Mutating a minibinder against a cyclic nucleotide-binding domain-containing protein

The target is a cyclic nucleotide-binding domain-containing protein from Hyphomicrobiales.

Target sequence: MPIDQIVAPLLRIPIFSGLRPAQIAEIAHRTERMKFRPGDFITTAGQAGDGAYLIVSGAVDAIGGSSSPPAHEPVQPGSLIGEMAMLIEHDYAVTTIARERVHCLKIMRAALHAHMLADPTLAEHFAQHIAQRLAEVTENLRSIDGALVATSPSEPGHEQPRTSISRGGLPFETLVSR

Starting binder: RRRRRELKRRFFEYLRILIFFFRAFAKKNDDGDDRDGLLRKIRRFFRENFRAFRRENGDDDEARELFEEFKRAR

Folding the sequences together gives this model.
Amino acid sequence: MPIDQIVAPLLRIPIFSGLRPAQIAEIAHRTERMKFRPGDFITTAGQAGDGAYLIVSGAVDAIGGSSSPPAHEPVQPGSLIGEMAMLIEHDYAVTTIARERVHCLKIMRAALHAHMLADPTLAEHFAQHIAQRLAEVTENLRSIDGALVATSPSEPGHEQPRTSISRGGLPFETLVSR
Amino acid sequence: RRRRRELKRRFFEYLRILIFFFRAFAKKNDDGDDRDGLLRKIRRFFRENFRAFRRENGDDDEARELFEEFKRAR
């Protein structure tokens, strides 16, 4: 598969958004090409993951292995399955099964870590995206707690004067990147 | 309640990734061109908000250990 046919799908993945062309090309060079037949398991919920799968072609079924995901929703080409497992040791959250012949690009965690050691700006890129997600989750948790109880029952007076988290819901990225 | 538990699970996942990235990649920043301290900025954010993170995670031993280690890093 020509490198440019690998690079374009990678660029559309949100966590890779903003990487330089050389960084994306190196990620693409480190991928493993995989094929699956109808009925083959791609990931199994609860099993330790070693990377993420970018679906290039073919329909994939996702079956919930955790508490909330809907069963039997198809995963479309362009989707990245197991994003957390390419970043850190992490169990796959869902079971995915090829509905038809499926072609994937596998991003191995070990290869991505070696790349980040060689290019620290890549590690900073991923850390920044994850920090933004952490800030969003923190704000969502704060919003739920505020809606349930106006005063915090856990720490009366001690935790409300916090400036960085309770400052009108400022995102973590604002505090870290700016 | 179920939504809060889901969000807390995501919080822990993201926190583990950030802590791992600090441990695995911070020494390269110290040896070379520090990209002006994205990792340093994240470290400062955790120090300033340590009590809030601990309270939201209760008495979770893993979170407490990570926060203490992170607080000691300079």

The structures were all computed rather than measured, so every effect on binding described here is a prediction.

1. The first variant introduced A24R and R35Q into the starting binder, which served as the baseline. Ala24, in the binder's first helix, grazed target Leu117, and Arg35, in the following loop, formed a salt bridge with target Glu124. Predicted binding was essentially unchanged, and neither mutation was kept. The binder shifted, with Arg24 only brushing target His113 and Leu117 and Gln35 finding no steady partner. The loop's salt bridge therefore looked dispensable.

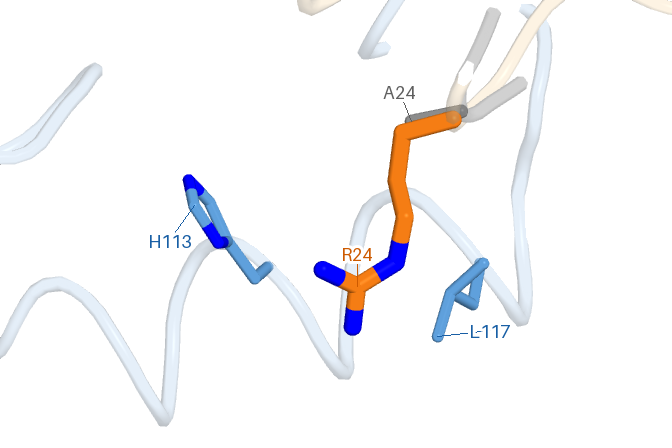
A24R beside target His113 and Leu117, with the old side chain in gray, the new one in orange and target residues in blue. Dashes in these pictures mark polar contacts in a single prediction; only those that persist from model to model count as bonds in the text.

2. I17A, F25I and R35V came next. In the first helix, Ile17 lay against target Met84, Ile88 and Ile130, and Phe25 against target His113, Met116, Leu117 and Ala123; Arg35 paired with target Glu124. The modelled interaction got weaker, so the baseline stood. In a shifted pose, Ala17 no longer reached Met84, Ile25 touched only Ala123 and Glu124, and Val35 had no steady contact. Since the salt bridge had seemed expendable, the smaller hydrophobic side chains at 17 and 25 were the likelier cause.

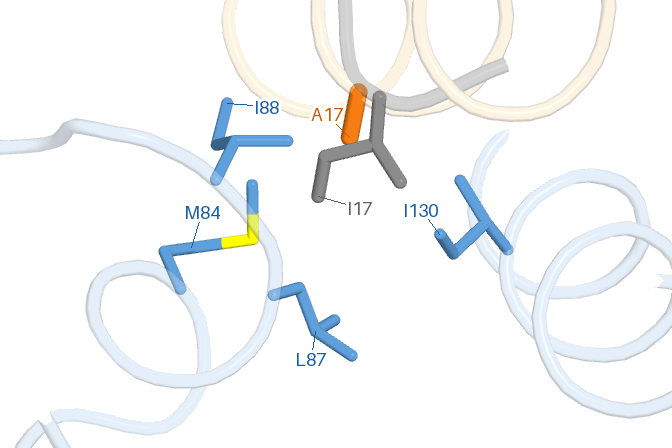
I17A with target Met84, Leu87, Ile88 and Ile130.

3. R3K and R4E altered the start of the first helix, where Arg3 rested on target Ile144 and Arg4 made a salt bridge with target Asp145. The pair was predicted to be neutral and was not retained. Lys3 lost its hold on the target, and Glu4 only skimmed target Leu141, Ile144 and Leu148. That even a charge reversal was tolerated suggests this end of the interface contributed little.

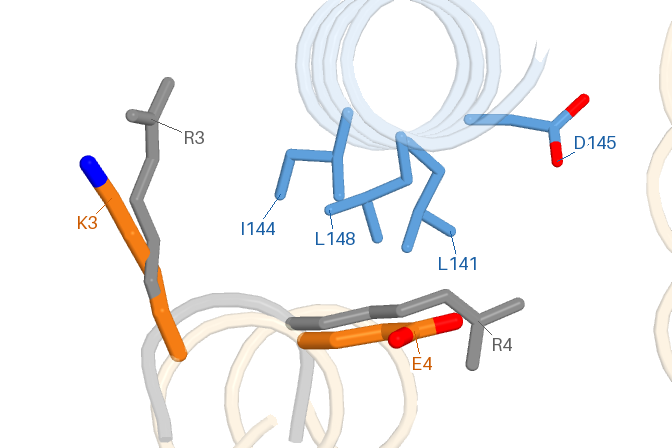
R3K and R4E near target Leu141, Ile144, Asp145 and Leu148.

4. This variant combined F20H with I42L. Phe20 sat against target Ile88 and His113, while Ile42, in the binder's second helix, touched target Phe172. Predicted affinity hardly moved, and the baseline stayed the same. His20 kept Ile88 but not His113, and Leu42 still met Phe172. A smaller, more polar ring thus seemed acceptable at 20, perhaps because it lay at the rim of the hydrophobic patch.

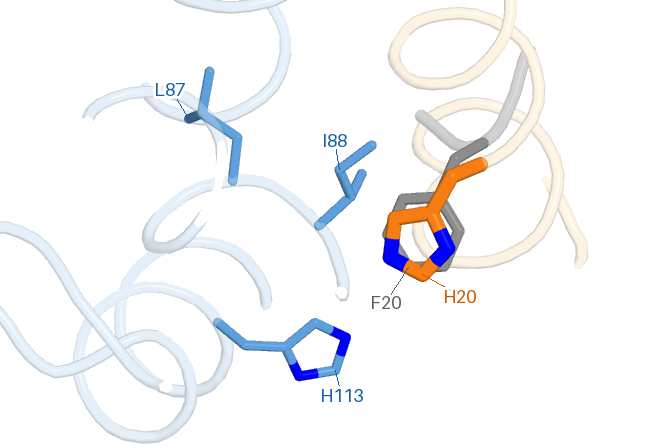
F20H with target Leu87, Ile88 and His113.

5. I17V shortened the side chain lying on target Met84, Ile88 and Ile130, and R35A removed the arginine paired with target Glu124. Predicted binding was about the same, and both were set aside. Val17 retained the isoleucine's partners and added target Leu87, while Ala35 only grazed Glu124. Valine, branched and nonpolar like isoleucine, apparently filled this site adequately, and the salt bridge again appeared unnecessary.

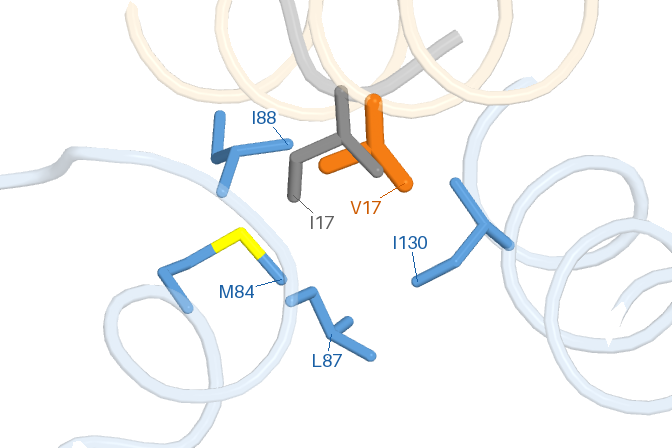
I17V among target Met84, Leu87, Ile88 and Ile130.

6. L18Y and L38I changed one leucine in each helix. Leu18 fitted against target Ala127, Ile130 and Ala131, and Leu38 leaned on target Glu124. Predicted affinity fell sharply, and the variant was discarded. The complex could not be modelled with confidence, so there were no new contacts to interpret. A bulky, hydroxyl-bearing ring may not fit where Leu18 lay so close to the target helix, but a contribution from L38I could not be excluded.

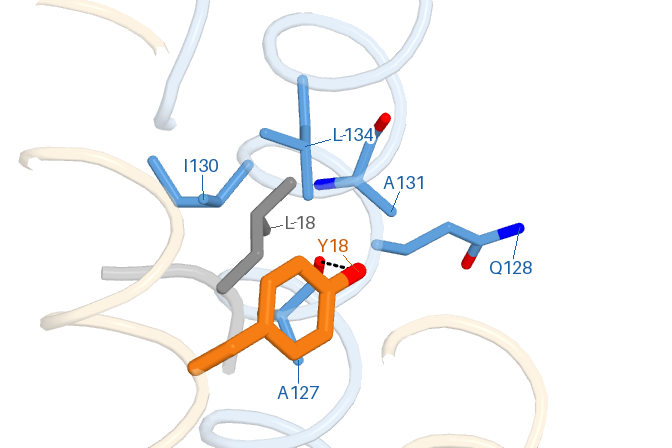
L18Y with target Ala127, Gln128, Ile130, Ala131 and Leu134.

7. Three mutations were made together: E13T, Y14L and L39A. Glu13 hydrogen-bonded to target His90, Tyr14 spanned target Met84, Ile130, Arg133, Leu134 and Val137, and Leu39 had no steady contact. The modelled interaction got stronger, and this variant became the baseline. Thr13 gave up the hydrogen bond but nestled against Met84 and His90, Leu14 kept the tyrosine's partners except Val137, and Ala39 stayed off the target. The binder also moved, bringing its Leu15 onto target Leu134 and its Lys41 into a salt bridge with target Glu124. Smaller side chains at 13 and 14 may have let the helices seat better, although no single mutation could be credited.

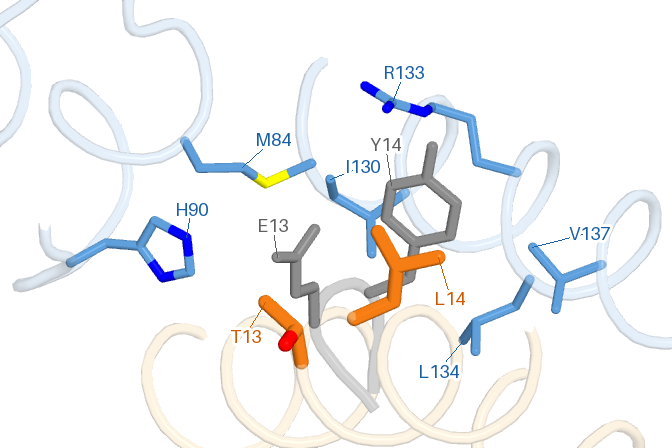
E13T and Y14L facing target Met84, His90, Ile130, Arg133, Leu134 and Val137.

8. F11L, L18F and D34Y were tried on the new baseline. Phe11 covered target Leu134 and Val137, Leu18 met target Ala127, Ile130 and Leu134, and Asp34, in the loop, had no steady partner. The combination was predicted to be strongly deleterious and was dropped. Leu11 held only Val137, Phe18 exchanged Ala127 for target Ala131, and Tyr34 reached target Glu124. In the shifted pose, binder Lys41 no longer lay against Glu124. As in variant 6, an aromatic ring at 18 accompanied a large predicted loss, which suggests crowding, though the other mutations may have shared the blame.

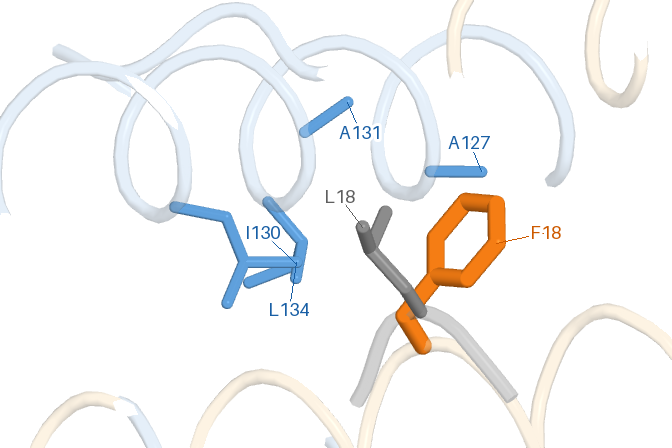
L18F with target Ala127, Ile130, Ala131 and Leu134, the old binder superimposed on the new pose.

9. F20N was paired with N49W. Phe20 still contacted target Ile88 and His113, and Asn49, in the second helix, rested on target Leu134 while hydrogen-bonding to the backbone of target Ala135. Predicted binding was greatly reduced, and neither was kept. No reliable pose emerged, leaving the cause uncertain. Tryptophan may have been too large for a site so near the target backbone, and asparagine at 20 lacked the ring that the tolerated histidine had preserved.

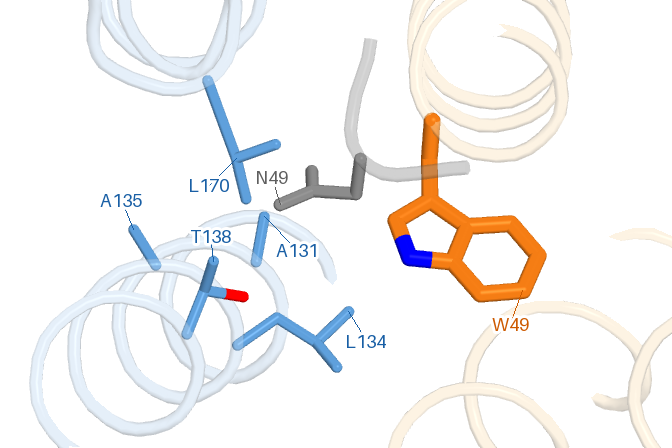
N49W near target Ala131, Leu134, Ala135, Thr138 and Leu170.

10. The next mutations were F21Y and D34H. Phe21 sat among target Leu87, Met116, Phe126 and Ala127, whereas Asp34 made no steady contact. Predicted affinity fell, leaving the baseline in place. The pose shifted, and Tyr21 hydrogen-bonded to the Leu87 backbone and kept Met116 but lost Phe126 and Ala127. His34 merely brushed target Thr121. Accommodating the hydroxyl probably pulled the ring from its nonpolar pocket, at a cost the hydrogen bond did not repay.

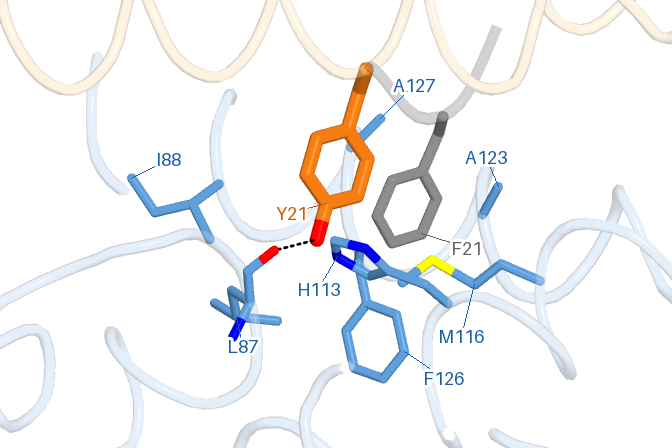
F21Y with target Leu87, Ile88, His113, Met116, Ala123, Phe126 and Ala127.

11. F25M replaced the ring lying on target His113, Met116, Leu117 and Ala123. With it came E56K, at a second-helix glutamate that touched target Arg142 and sat near the like charge of target Asp145. The modelled interaction got much weaker, and the variant was rejected. The binder shifted, and Met25, like the earlier isoleucine, touched only Ala123 and target Glu124. Lys56 lay against Asp145. Loss of the ring's broad packing was a plausible cause, and removing the apparent repulsion at 56 did not rescue the design.

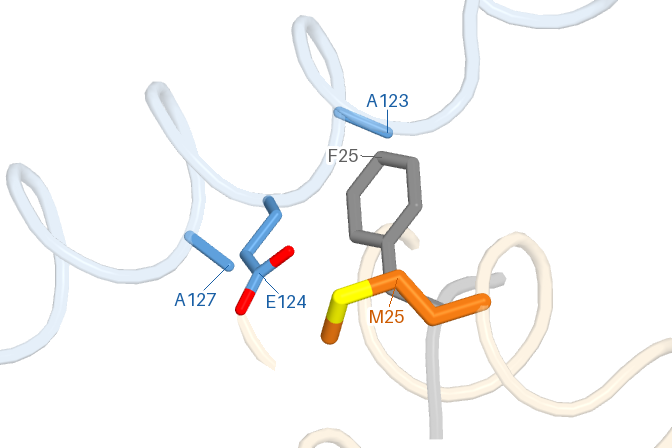
F25M with target Ala123, Glu124 and Ala127, the old binder superimposed on the new pose.

12. K8N and F11H lay a turn apart in the first helix. Lys8 grazed target Leu141, and Phe11 covered target Leu134 and Val137. The pair was predicted to be deleterious and was not carried forward. Asn8 still grazed Leu141, while His11 kept the old partners, added Leu141 and hydrogen-bonded to target Thr138. Binder Leu15, however, lost target Leu134. The extra contacts did not explain the outcome; burying a polar ring on a hydrophobic surface may have cost more than they returned.

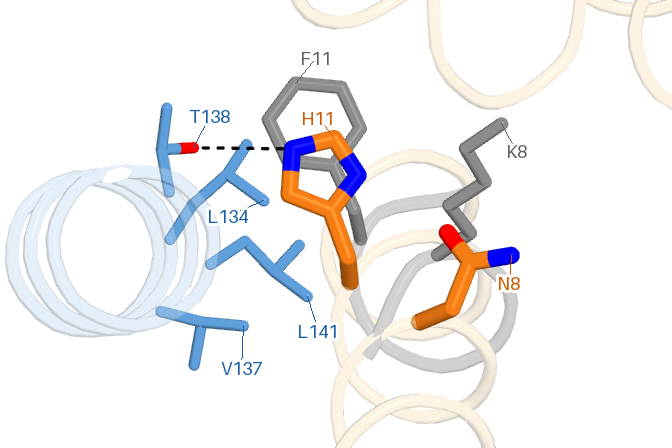
K8N and F11H near target Leu134, Val137, Thr138 and Leu141.

13. R2G and R10E each replaced an arginine in the first helix. Arg2 had no steady contact, and Arg10 lay on target Val137. Predicted affinity rose, and both mutations entered the baseline. Gly2 stayed clear of the target, while Glu10 kept Val137 and formed a salt bridge with target Arg133. The gain could have come from that bridge, from removing a positive charge near Arg133, or from making the arginine-rich N-terminus less positive.

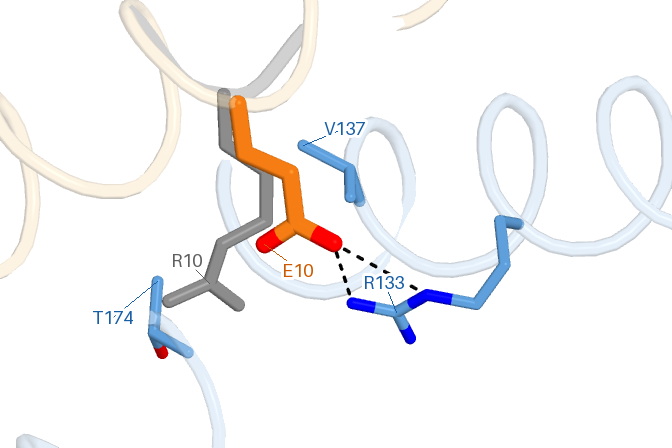
R10E with target Arg133, Val137 and Thr174.

14. I17V returned, this time with F25A. Ile17 now touched target Leu87, Ile88 and Ile130, and Phe25 retained target His113, Met116, Leu117 and Ala123. Predicted binding was severely reduced, so the baseline was kept. Val17 preserved the isoleucine's contacts, but Ala25 had no steady partner, and as the pose shifted, binder Leu18 and Phe45 both lost target Ala127. Because valine had been tolerated in variant 5, the evidence pointed to Phe25, whose ring probably anchored this end of the helix.

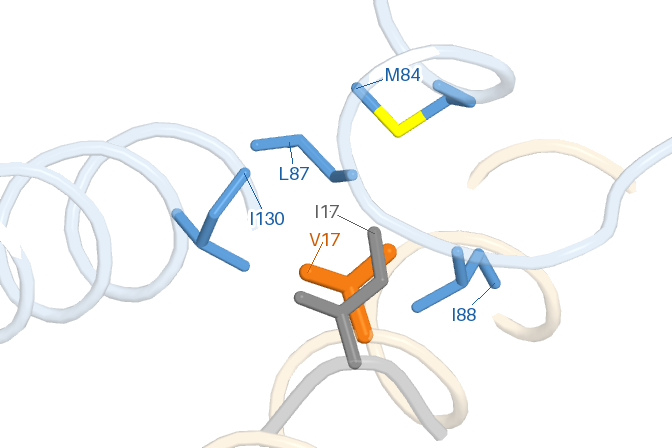
I17V with target Met84, Leu87, Ile88 and Ile130.

15. This variant carried E6K, L38I and E56Q. Glu6 skimmed target Ser66 and Pro171, Leu38 rested on target Ala123 and Glu124, and Glu56 touched target Arg142 close to target Asp145. The modelled interaction got weaker, and none was adopted. Lys6 had no steady contact, Ile38 kept the leucine's partners, and Gln56 hydrogen-bonded to Asp145 and the backbone of target Leu141. These contacts did not account for the loss. Added positive charge, or isoleucine's lower helix propensity, might have contributed.

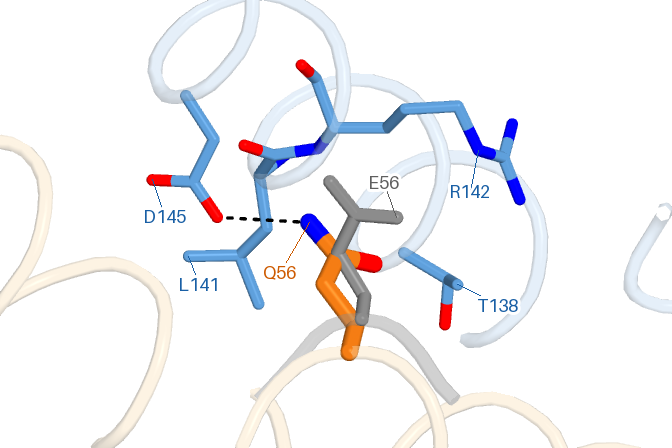
E56Q with target Thr138, Leu141, Arg142 and Asp145.

16. R1S changed the N-terminal residue, which had no steady contact, and E10T replaced the glutamate that lay on target Val137 and paired with target Arg133. Predicted binding was improved, and both were kept. Ser1 remained off the target, and Thr10 only brushed target Met84, Arg133 and Val137, so the contacts offered no explanation. The salt bridge was evidently not essential. This variant and variant 13 both removed an N-terminal arginine and had no positive charge at 10, either of which may have mattered.

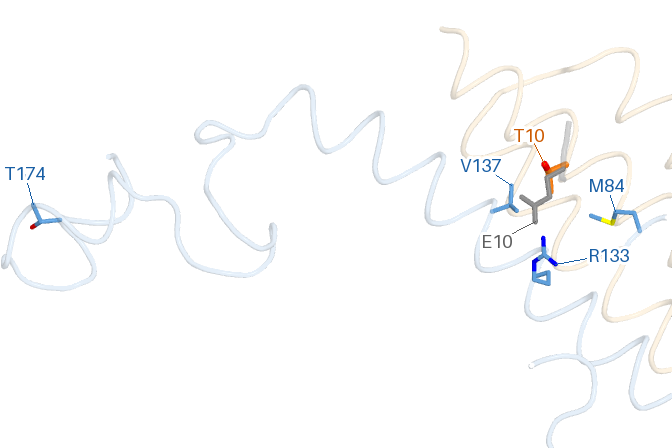
E10T with target Met84, Arg133, Val137 and Thr174.

Variant 16 was the best design overall, carrying R1S, R2G, R10T, E13T, Y14L and L39A relative to the start. Its predicted binding was greatly improved, and its interface was modelled with confidence.

Final binder: SGRRRELKRTFFTLLRILIFFFRAFAKKNDDGDDRDGLARKIRRFFRENFRAFRRENGDDDEARELFEEFKRAR

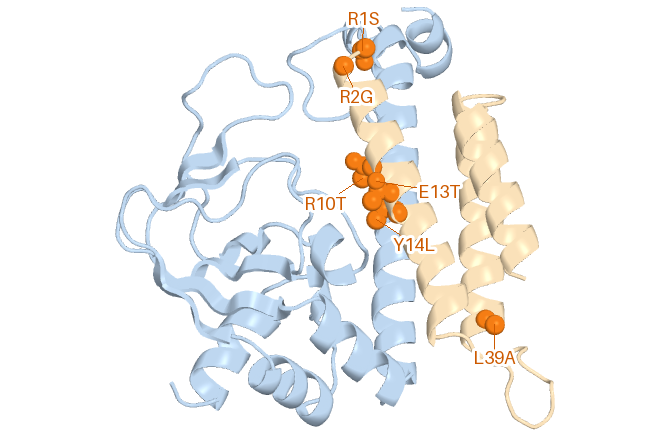
The final complex, with the target in pale blue, the binder in pale orange and side chains that differ from the start as orange spheres.

For this target, the predictions favored a first helix presenting a continuous nonpolar face. Its core was binder Phe11 on target Leu134 and Val137, Leu14, Ile17 and Leu18 around target Ile130, Phe21 against target Met116, Phe126 and Ala127, and Phe25 on target His113, Met116, Leu117 and Ala123. The case for phenylalanine was strongest at 25, where every replacement accompanied a predicted loss, and it was also preferred at 11 and 21. Leucine suited 14 and 18, isoleucine or valine 17, threonine 10 and 13, and either phenylalanine or histidine 20. The second helix added support, with Leu38 and Lys41 at target Glu124, Ile42 and Phe45 at target Ala127, and Asn49 against the backbone of target Ala135.

The predictions argued against aromatic rings at 18, polar groups at 11 and 21, and possibly bulk at 49, although each was tested only alongside other mutations. They favored fewer arginines near the N-terminus, and gave little reason to trade hydrophobic fit for an extra hydrogen bond or salt bridge.